Student: The binder covers a patch of strands and loops on the aspartate carbamoyltransferase regulatory chain from Methanosphaerula palustris.

The target: MTDEGLTEGLLISPIRNGTVIDHIKGGEGLNVLRILGLTGTCTVSLSVATNVTSRQMGRKDIVKIENRELLKEEVDRIALIAPQSSINIIREFRVFDKKGVDIPNQICGVIRCPNPGCITNTNEPVTSRFTIQQSGLRCHYCDWLITKDIASHII

The starting nanobody: DVQLVESGGGLVQPGGSLRLSCAASGFTINDYYMGWFRQAPGKEREFIGAIEARSDSTFYAVSVKGRFTISRDNSKNTLYLQMNSLRPEDTAVYYCAATYYDDSHLGWFDYWGQGTLVTVSS

Backbone model:
């Protein structure tokens, strides 16, 4: 007799409250965690599903953050590396709010300037600041332009 | 027009058994990730377990594992929760819930029933 109802033990549990970031281009999920500052020691429950089949984009990554609703400023950082992402705010196991990401005009304290001579790369307490332009990320202090591989510059 | 209707709740003694039904209309339950939840008075809603779309794979919360079994009957478009070895702490309103299975389970449910009360007491 086969018991079709027995647990497999490895299915992903529902999220009571938190944030689910869907439609991350495959391979970018860990970079999304880095740009959110959610690497290293973490006080919230996180999970990343990588290389998931997606009808919309072929392959995607999914980031699930329990017990933390991301702020607009945090969500918009994601646009730098995964602009097609969908942000789902979950309350009581239901989607409370769903939103896309918007490319901000400026970003602070998230991207390291690649210019070794920049004041933000010294012992001075100066936070990095970039203006986001069509051509790339332009450093506020030394005018250096980052045009590619933005994820390699995440602080 | 999607609806989920639970039935089969009632009063049962500790150690007893009860089977809940969740009749679905407006969709084919085999295409949906289906789950059971419960909410005791004054407590937060608790996830009990789920069954995958188009599969017999199930997952259970630790609090009910080994005592509860989820199944579905596609011919009746009905989800079941078999509850055995019931305890007073299992007293709650029980809800079934569903979400369309797209590419992967994302951790929430879009459709909910109105609930059925289970009381376990001597």
């Amino acid at each position: 007799m086969t018991d079709e109802g027995l647990t497999e033990g490895l299915l992903i549990s529902p999220i009571r409250n938190g944030t689910v970031i869907d439609h991350i281009k495959g391979g970018e999920g860990l970079n999304v965690l880095r740009i959110l500052g959610l690497t290293g020691t973490c006080t919230v429950s996180l999970s990343v599903a990588t290389n998931v089949t997606s009808r919309q984009m072929g392959r995607k990554d999914i980031v699930k953050i329990e017990n933390r609703e991301l702020l607009k400023e945090e969500v918009d950082r994601i646009a730098l590396i995964a602009p097609q992402s969908s942000i789902n705010i979950i309350r009581e196991f239901r989607v409370f709010d769903k939103k896309g990401v918007d490319i901000p005009n400026q970003i602070c304290g998230v991207i390291r300037c690649p210019n070794p001579g920049c004041i933000t790369n010294t012992n001075e307490p100066v936070t990095s600041r970039f203006t986001i332009q069509q051509s790339g990320l332009r450093c506020h202090y030394c005018d250096w332009l980052i045009t590619k591989d933005i994820a390699s510059h995440i602080i | 027009d999607v609806q989920l209707v639970e039935s089969g709740g009632g009063l049962v003694q500790p150690g007893g058994s009860l089977r809940l039904s969740c009749a679905a209309s407006g969709f084919t339950i085999n295409d949906y990730y289906m789950g059971w939840f419960r909410q005791a008075p004054g407590k937060e809603r608790e996830f009990i377990g789920a069954i995958e779309a188009r599969s017999d794979s199930t997952f259970y919360a630790v609090s009910v594992k080994g005592r509860f079994t989820i199944s579905r009957d596609n011919s009746k478009n009905t989800l079941y929760l078999q509850m055995n070895s019931l305890r007073p702490e299992d007293t709650a309103v029980y809800y079934c819930a569903a979400t369309y299975y797209d590419d992967s389970h994302l951790g929430w449910f879009d459709y909910w029933g109105q609930g059925t009360l289970v009381t376990v007491s001597s």

Tutor: Every structure and outcome here is predicted, with no measurements involved. Numbering is sequential along each chain. Mutations are always in the binder, and the residues they contact are the target's.

Student: In CDR3, H105's backbone hydrogen-bonds to target K64, while W108 lies against V20, N88, I90, R94 and V95. Does H105P/W108Y make a better or worse binder?

Tutor: A worse one, by prediction. P105 only grazes L11 and I12, without the K64 bond. Y108 bonds to D22 but leaves R94. The pose shifts, and binder D103 loses target T53, S54 and R55. These losses probably outweigh the gains.

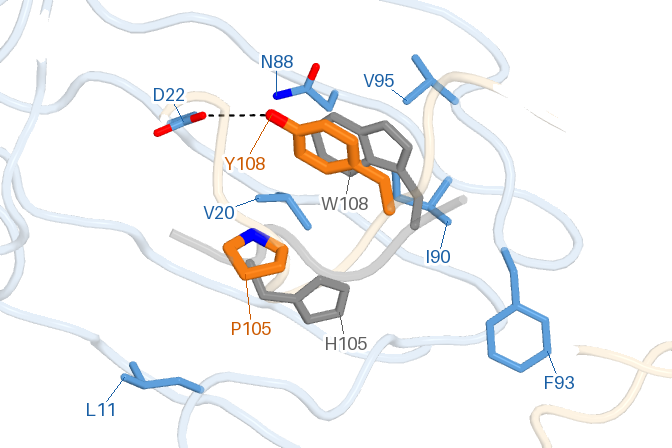
H105P/W108Y near target L11, D22 and N88, with old side chains gray, new ones orange and target residues blue. These views use one predicted model apiece and draw its polar contacts as dashes; the text follows the consensus of the predictions, so the two can differ.

Student: Binder D102 just brushes target R55. How does D102E/W108Y compare with the running best?

Tutor: It is predicted to bind comparably, so the start stays. The longer E102 reaches S54 and bonds to R55's backbone, and Y108 bonds to N88, perhaps offsetting binder D103's lost contacts.

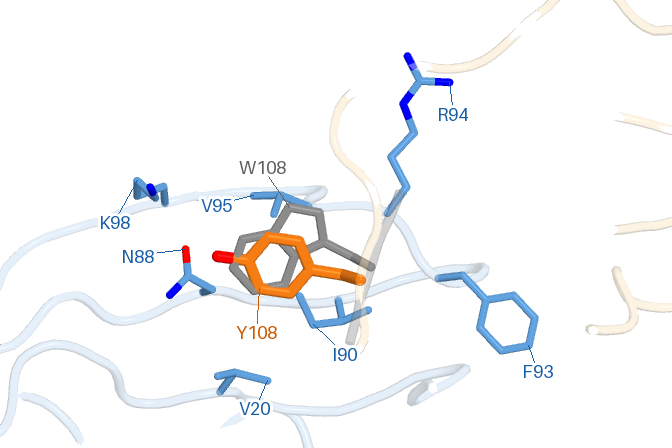
W108Y beside target V20, N88 and I90.

Student: N30, in CDR1, has no lasting contact. Is N30S/W108Y beneficial, detrimental or neutral?

Tutor: Detrimental, in the model. S30 finds no partner either. Y108 again bonds to N88, but binder D103 loses its hold, this time perhaps without enough compensation.

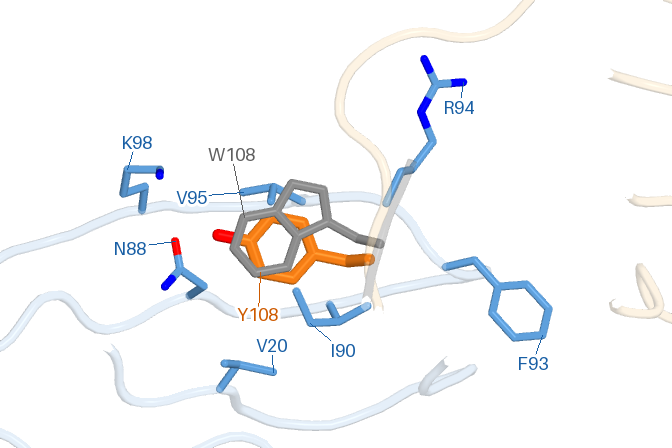
W108Y with target N88, R94 and V95.

Student: T58, in CDR2, also lacks a steady partner. Is T58Y/W108F worth synthesizing for tighter binding?

Tutor: No, it is predicted to bind worse. Y58 gains G5 and a backbone bond to T7, but the smaller F108 gives up R94, and binder F109 leaves P14, possibly a poor trade.

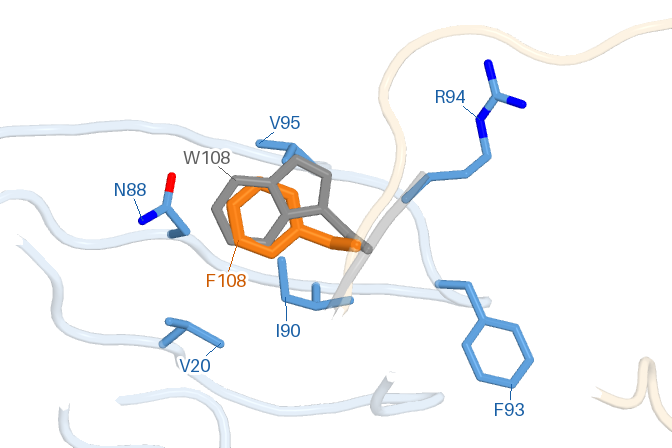
W108F among target V20, I90 and V95.

Student: In CDR2, E52 skims target L11 and D56 has no stable contact. How would affinity compare with E52N/D56G/W108Y?

Tutor: Lower affinity is expected, so the start remains. N52 bonds to T7 and E8 and touches L10, G56 stays free, and Y108 bonds to N88. Binder D103 again loses its contacts, which may matter more.

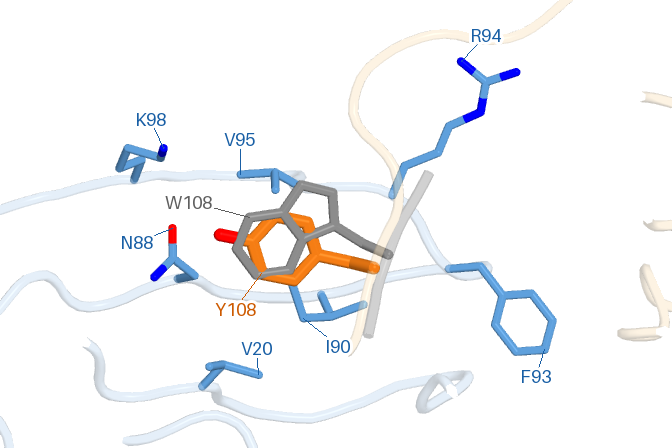
W108Y alongside target N88, I90 and F93.

Student: Binder S104 hardly reaches target K60 and I62. Does S104A/H105P/W108Y compromise binding?

Tutor: No, it strengthens predicted binding and becomes the running best. A104 rests on L11, P105 meets I12 while keeping the K64 backbone bond, and Y108 holds V20, N88, I90 and V95. Binder Y100 and D102 engage target R55. Only S104A separates this from the first candidate, so alanine helps in this setting, plausibly by seating the loop against a nonpolar surface.

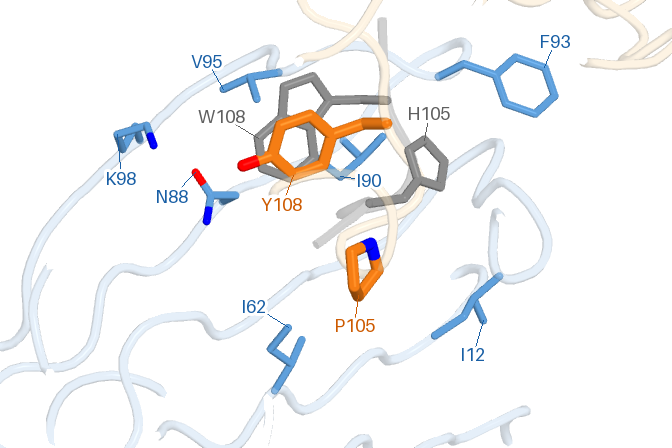
H105P and W108Y near target I12, I62 and I90.

Student: Now binder E52 touches L10, P105 contacts I12 and K64, and G107 pairs backbone to backbone with I15. Is the binder better or worse with E52M/P105E/G107L?

Tutor: Far worse, by prediction. M52 loses contact, E105 forms a salt bridge with K60, and L107 keeps the I15 bond while pressing against L11, V20 and K64. Binder Y100 and D102 lose their hold on R55. Bulk replacing glycine may displace the loop, though that isn't isolated.

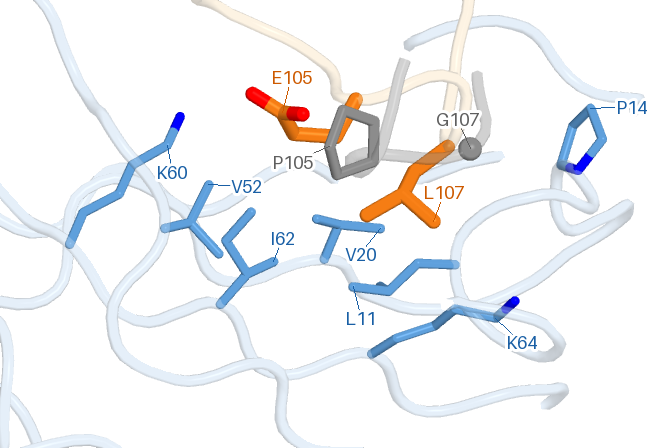
P105E and G107L amid target V20, K60 and K64.

Student: Binder Y33 lies against L10 and L11, and D102 forms a salt bridge with R55. How does Y33F/D102W/G107V compare with the running best?

Tutor: Its computed binding is much weaker. F33 disengages, W102 spreads over T53, S54 and R55 without a charge pair, and V107 touches I12 and V20 but loses the I15 bond. Branched valine may distort a backbone shape that glycine adopts easily.

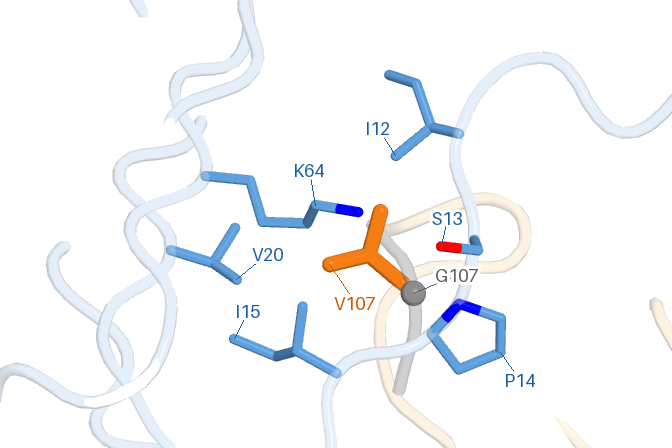
G107V beside target I12, I15 and V20.

Student: D102S/P105H changes that R55 partner and the proline resting on I12. Beneficial, detrimental or neutral?

Tutor: Detrimental, as modelled. S102 offers R55 a hydrogen bond in place of the salt bridge, and H105 keeps the K64 bond but trades I12 for I62. Weaker charge pairing or a more flexible loop could be responsible.

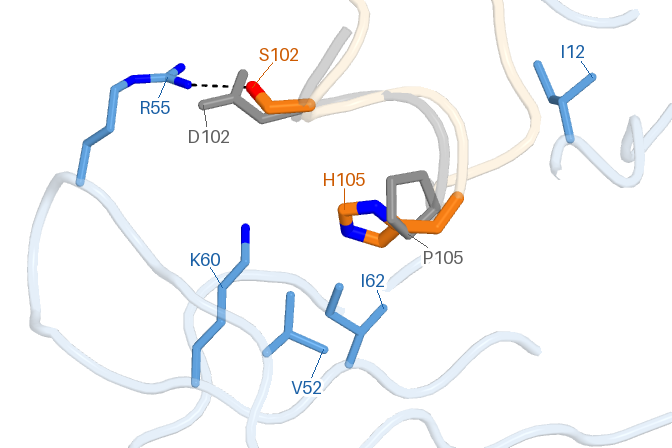
D102S/P105H with target I12, R55 and I62.

Student: Y33T/D102W/G107M again replaces the residues contacting target L10, L11, R55 and I15. Is it worth making for tighter binding?

Tutor: No, predicted binding falls sharply. T33 merely grazes L6, and W102 contacts T53 and K60. M107 reaches L11, V20, I62 and K64, but the backbone bonds to target I15 and K64 disappear. Extra nonpolar contact apparently cannot replace them.

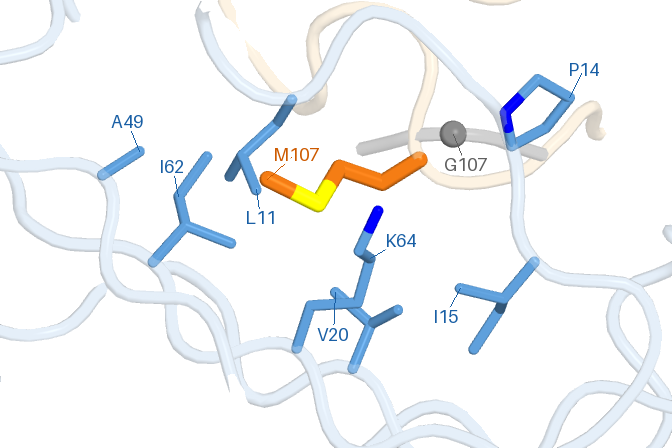
G107M among target I15, V20, I62 and K64.

Student: Binder R54 has no steady contact, and A104 sits on target L11. What happens to affinity with R54Y/A104S?

Tutor: It is predicted to be far lower. Y54 bonds to R55, but S104 only brushes D22, and the shifted pose puts binder E52 near the similarly charged target E4. This fits a preference for alanine at 104, although R54Y may share the blame.

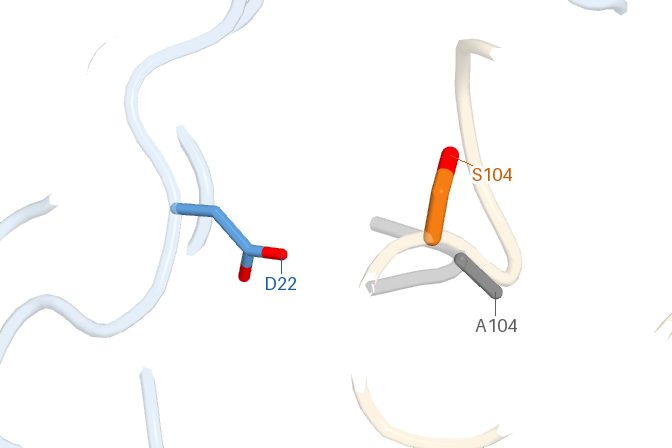
A104S near target D22, with the old binder laid onto the new pose.

Student: Binder D103 forms a salt bridge with R55, L106 covers V20, D22 and I62, and G107 bonds to I15. Does D103Q/L106Q/G107M compromise binding?

Tutor: Yes, severely, in the prediction. Q103 makes only glancing contacts and Q106 moves to I12. M107 keeps the I15 bond, yet target R55 loses its salt bridges and K64 its bond to binder P105. Lost charge, lost leucine packing and added bulk may all contribute.

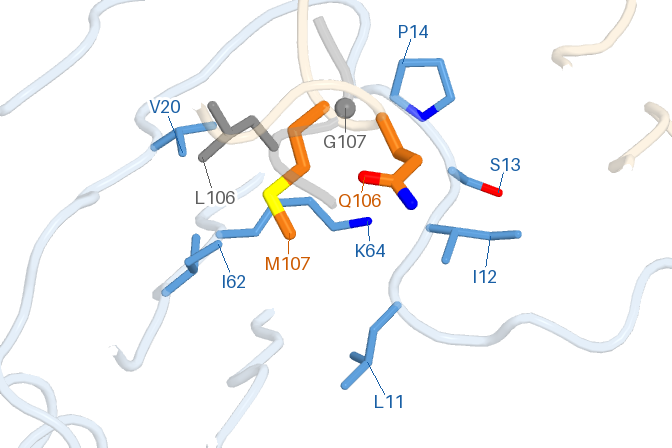
L106Q and G107M near target I12, V20 and I62.

Student: Neither A53 in CDR2 nor T99 in CDR3 steadily touches the target. Does A53G/T99I make a better or worse binder?

Tutor: A better one, by prediction, and both mutations carry forward. Neither new residue makes steady contact, and binder D102 loses its R55 salt bridge, so the contacts don't explain the gain.

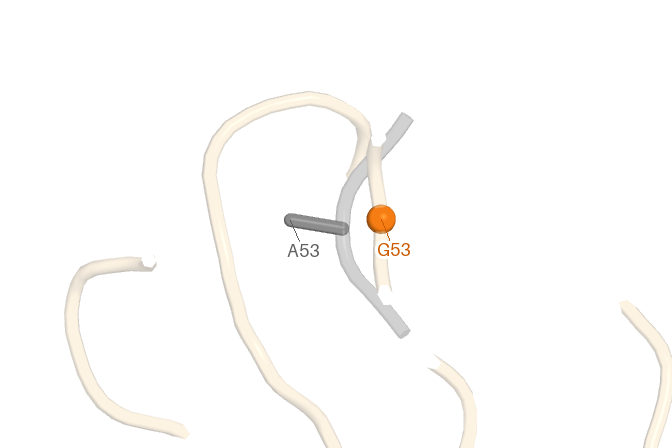
A53G, with no target residue close enough to draw.

Student: Binder Y33 now touches target I12, while E52 has no regular partner. How does Y33L/E52S compare with the running best?

Tutor: It is predicted to bind slightly better and is kept. Neither L33 nor S52 holds the target, and binder F59 leaves G9 and L10 as the pose shifts. Again, the contacts offer no clear reason.

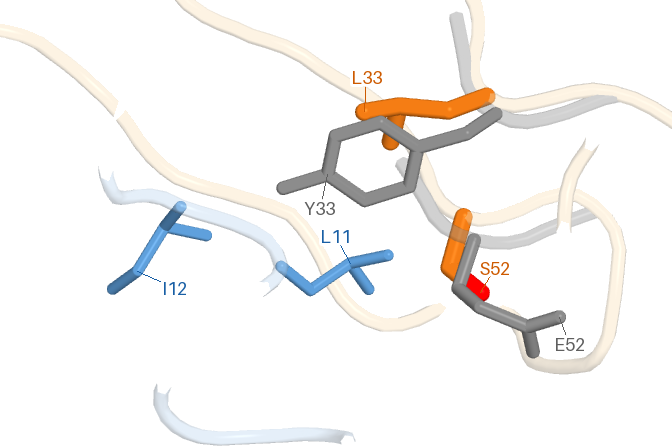
Y33L/E52S near target L11 and I12.

Student: Which design is best overall?

Tutor: The one carrying Y33L/E52S/A53G/T99I/S104A/H105P/W108Y. It is predicted to bind far better than the start, with a confidently modelled interface.

Its sequence: DVQLVESGGGLVQPGGSLRLSCAASGFTINDYLMGWFRQAPGKEREFIGAISGRSDSTFYAVSVKGRFTISRDNSKNTLYLQMNSLRPEDTAVYYCAAIYYDDAPLGYFDYWGQGTLVTVSS

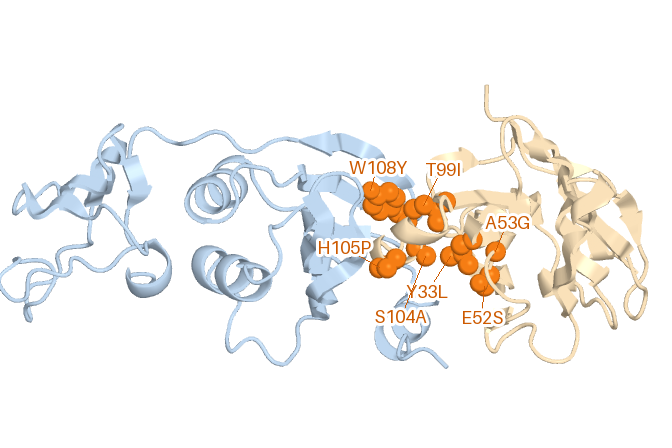
The final complex, with the target pale blue, the binder pale orange and side chains that differ from the start as orange spheres.

Student: What does this target want from a binder?

Tutor: The predictions favor a CDR3 anchored through its backbone: binder P105 to target K64, G107 to I15, and F109 to F93. Around those bonds they favor small, nonpolar alanine at 104, leucine at 106 against D22 and I62, an aromatic ring at 108 over V20, N88, I90 and V95, and Y100 against R55. Tyrosine at 108 is never shown to beat tryptophan alone.

In the unchanged framework, aromatic F37, F47 and W112 gather around target F93, and acidic E44 pairs with target R16.

The predictions argue against enlarging G107: every such candidate fares far worse, though always with other mutations present. They also disfavor serine at 104 alongside P105 and Y108, and extra contacts with the target's N-terminal stretch are no reliable sign of improvement.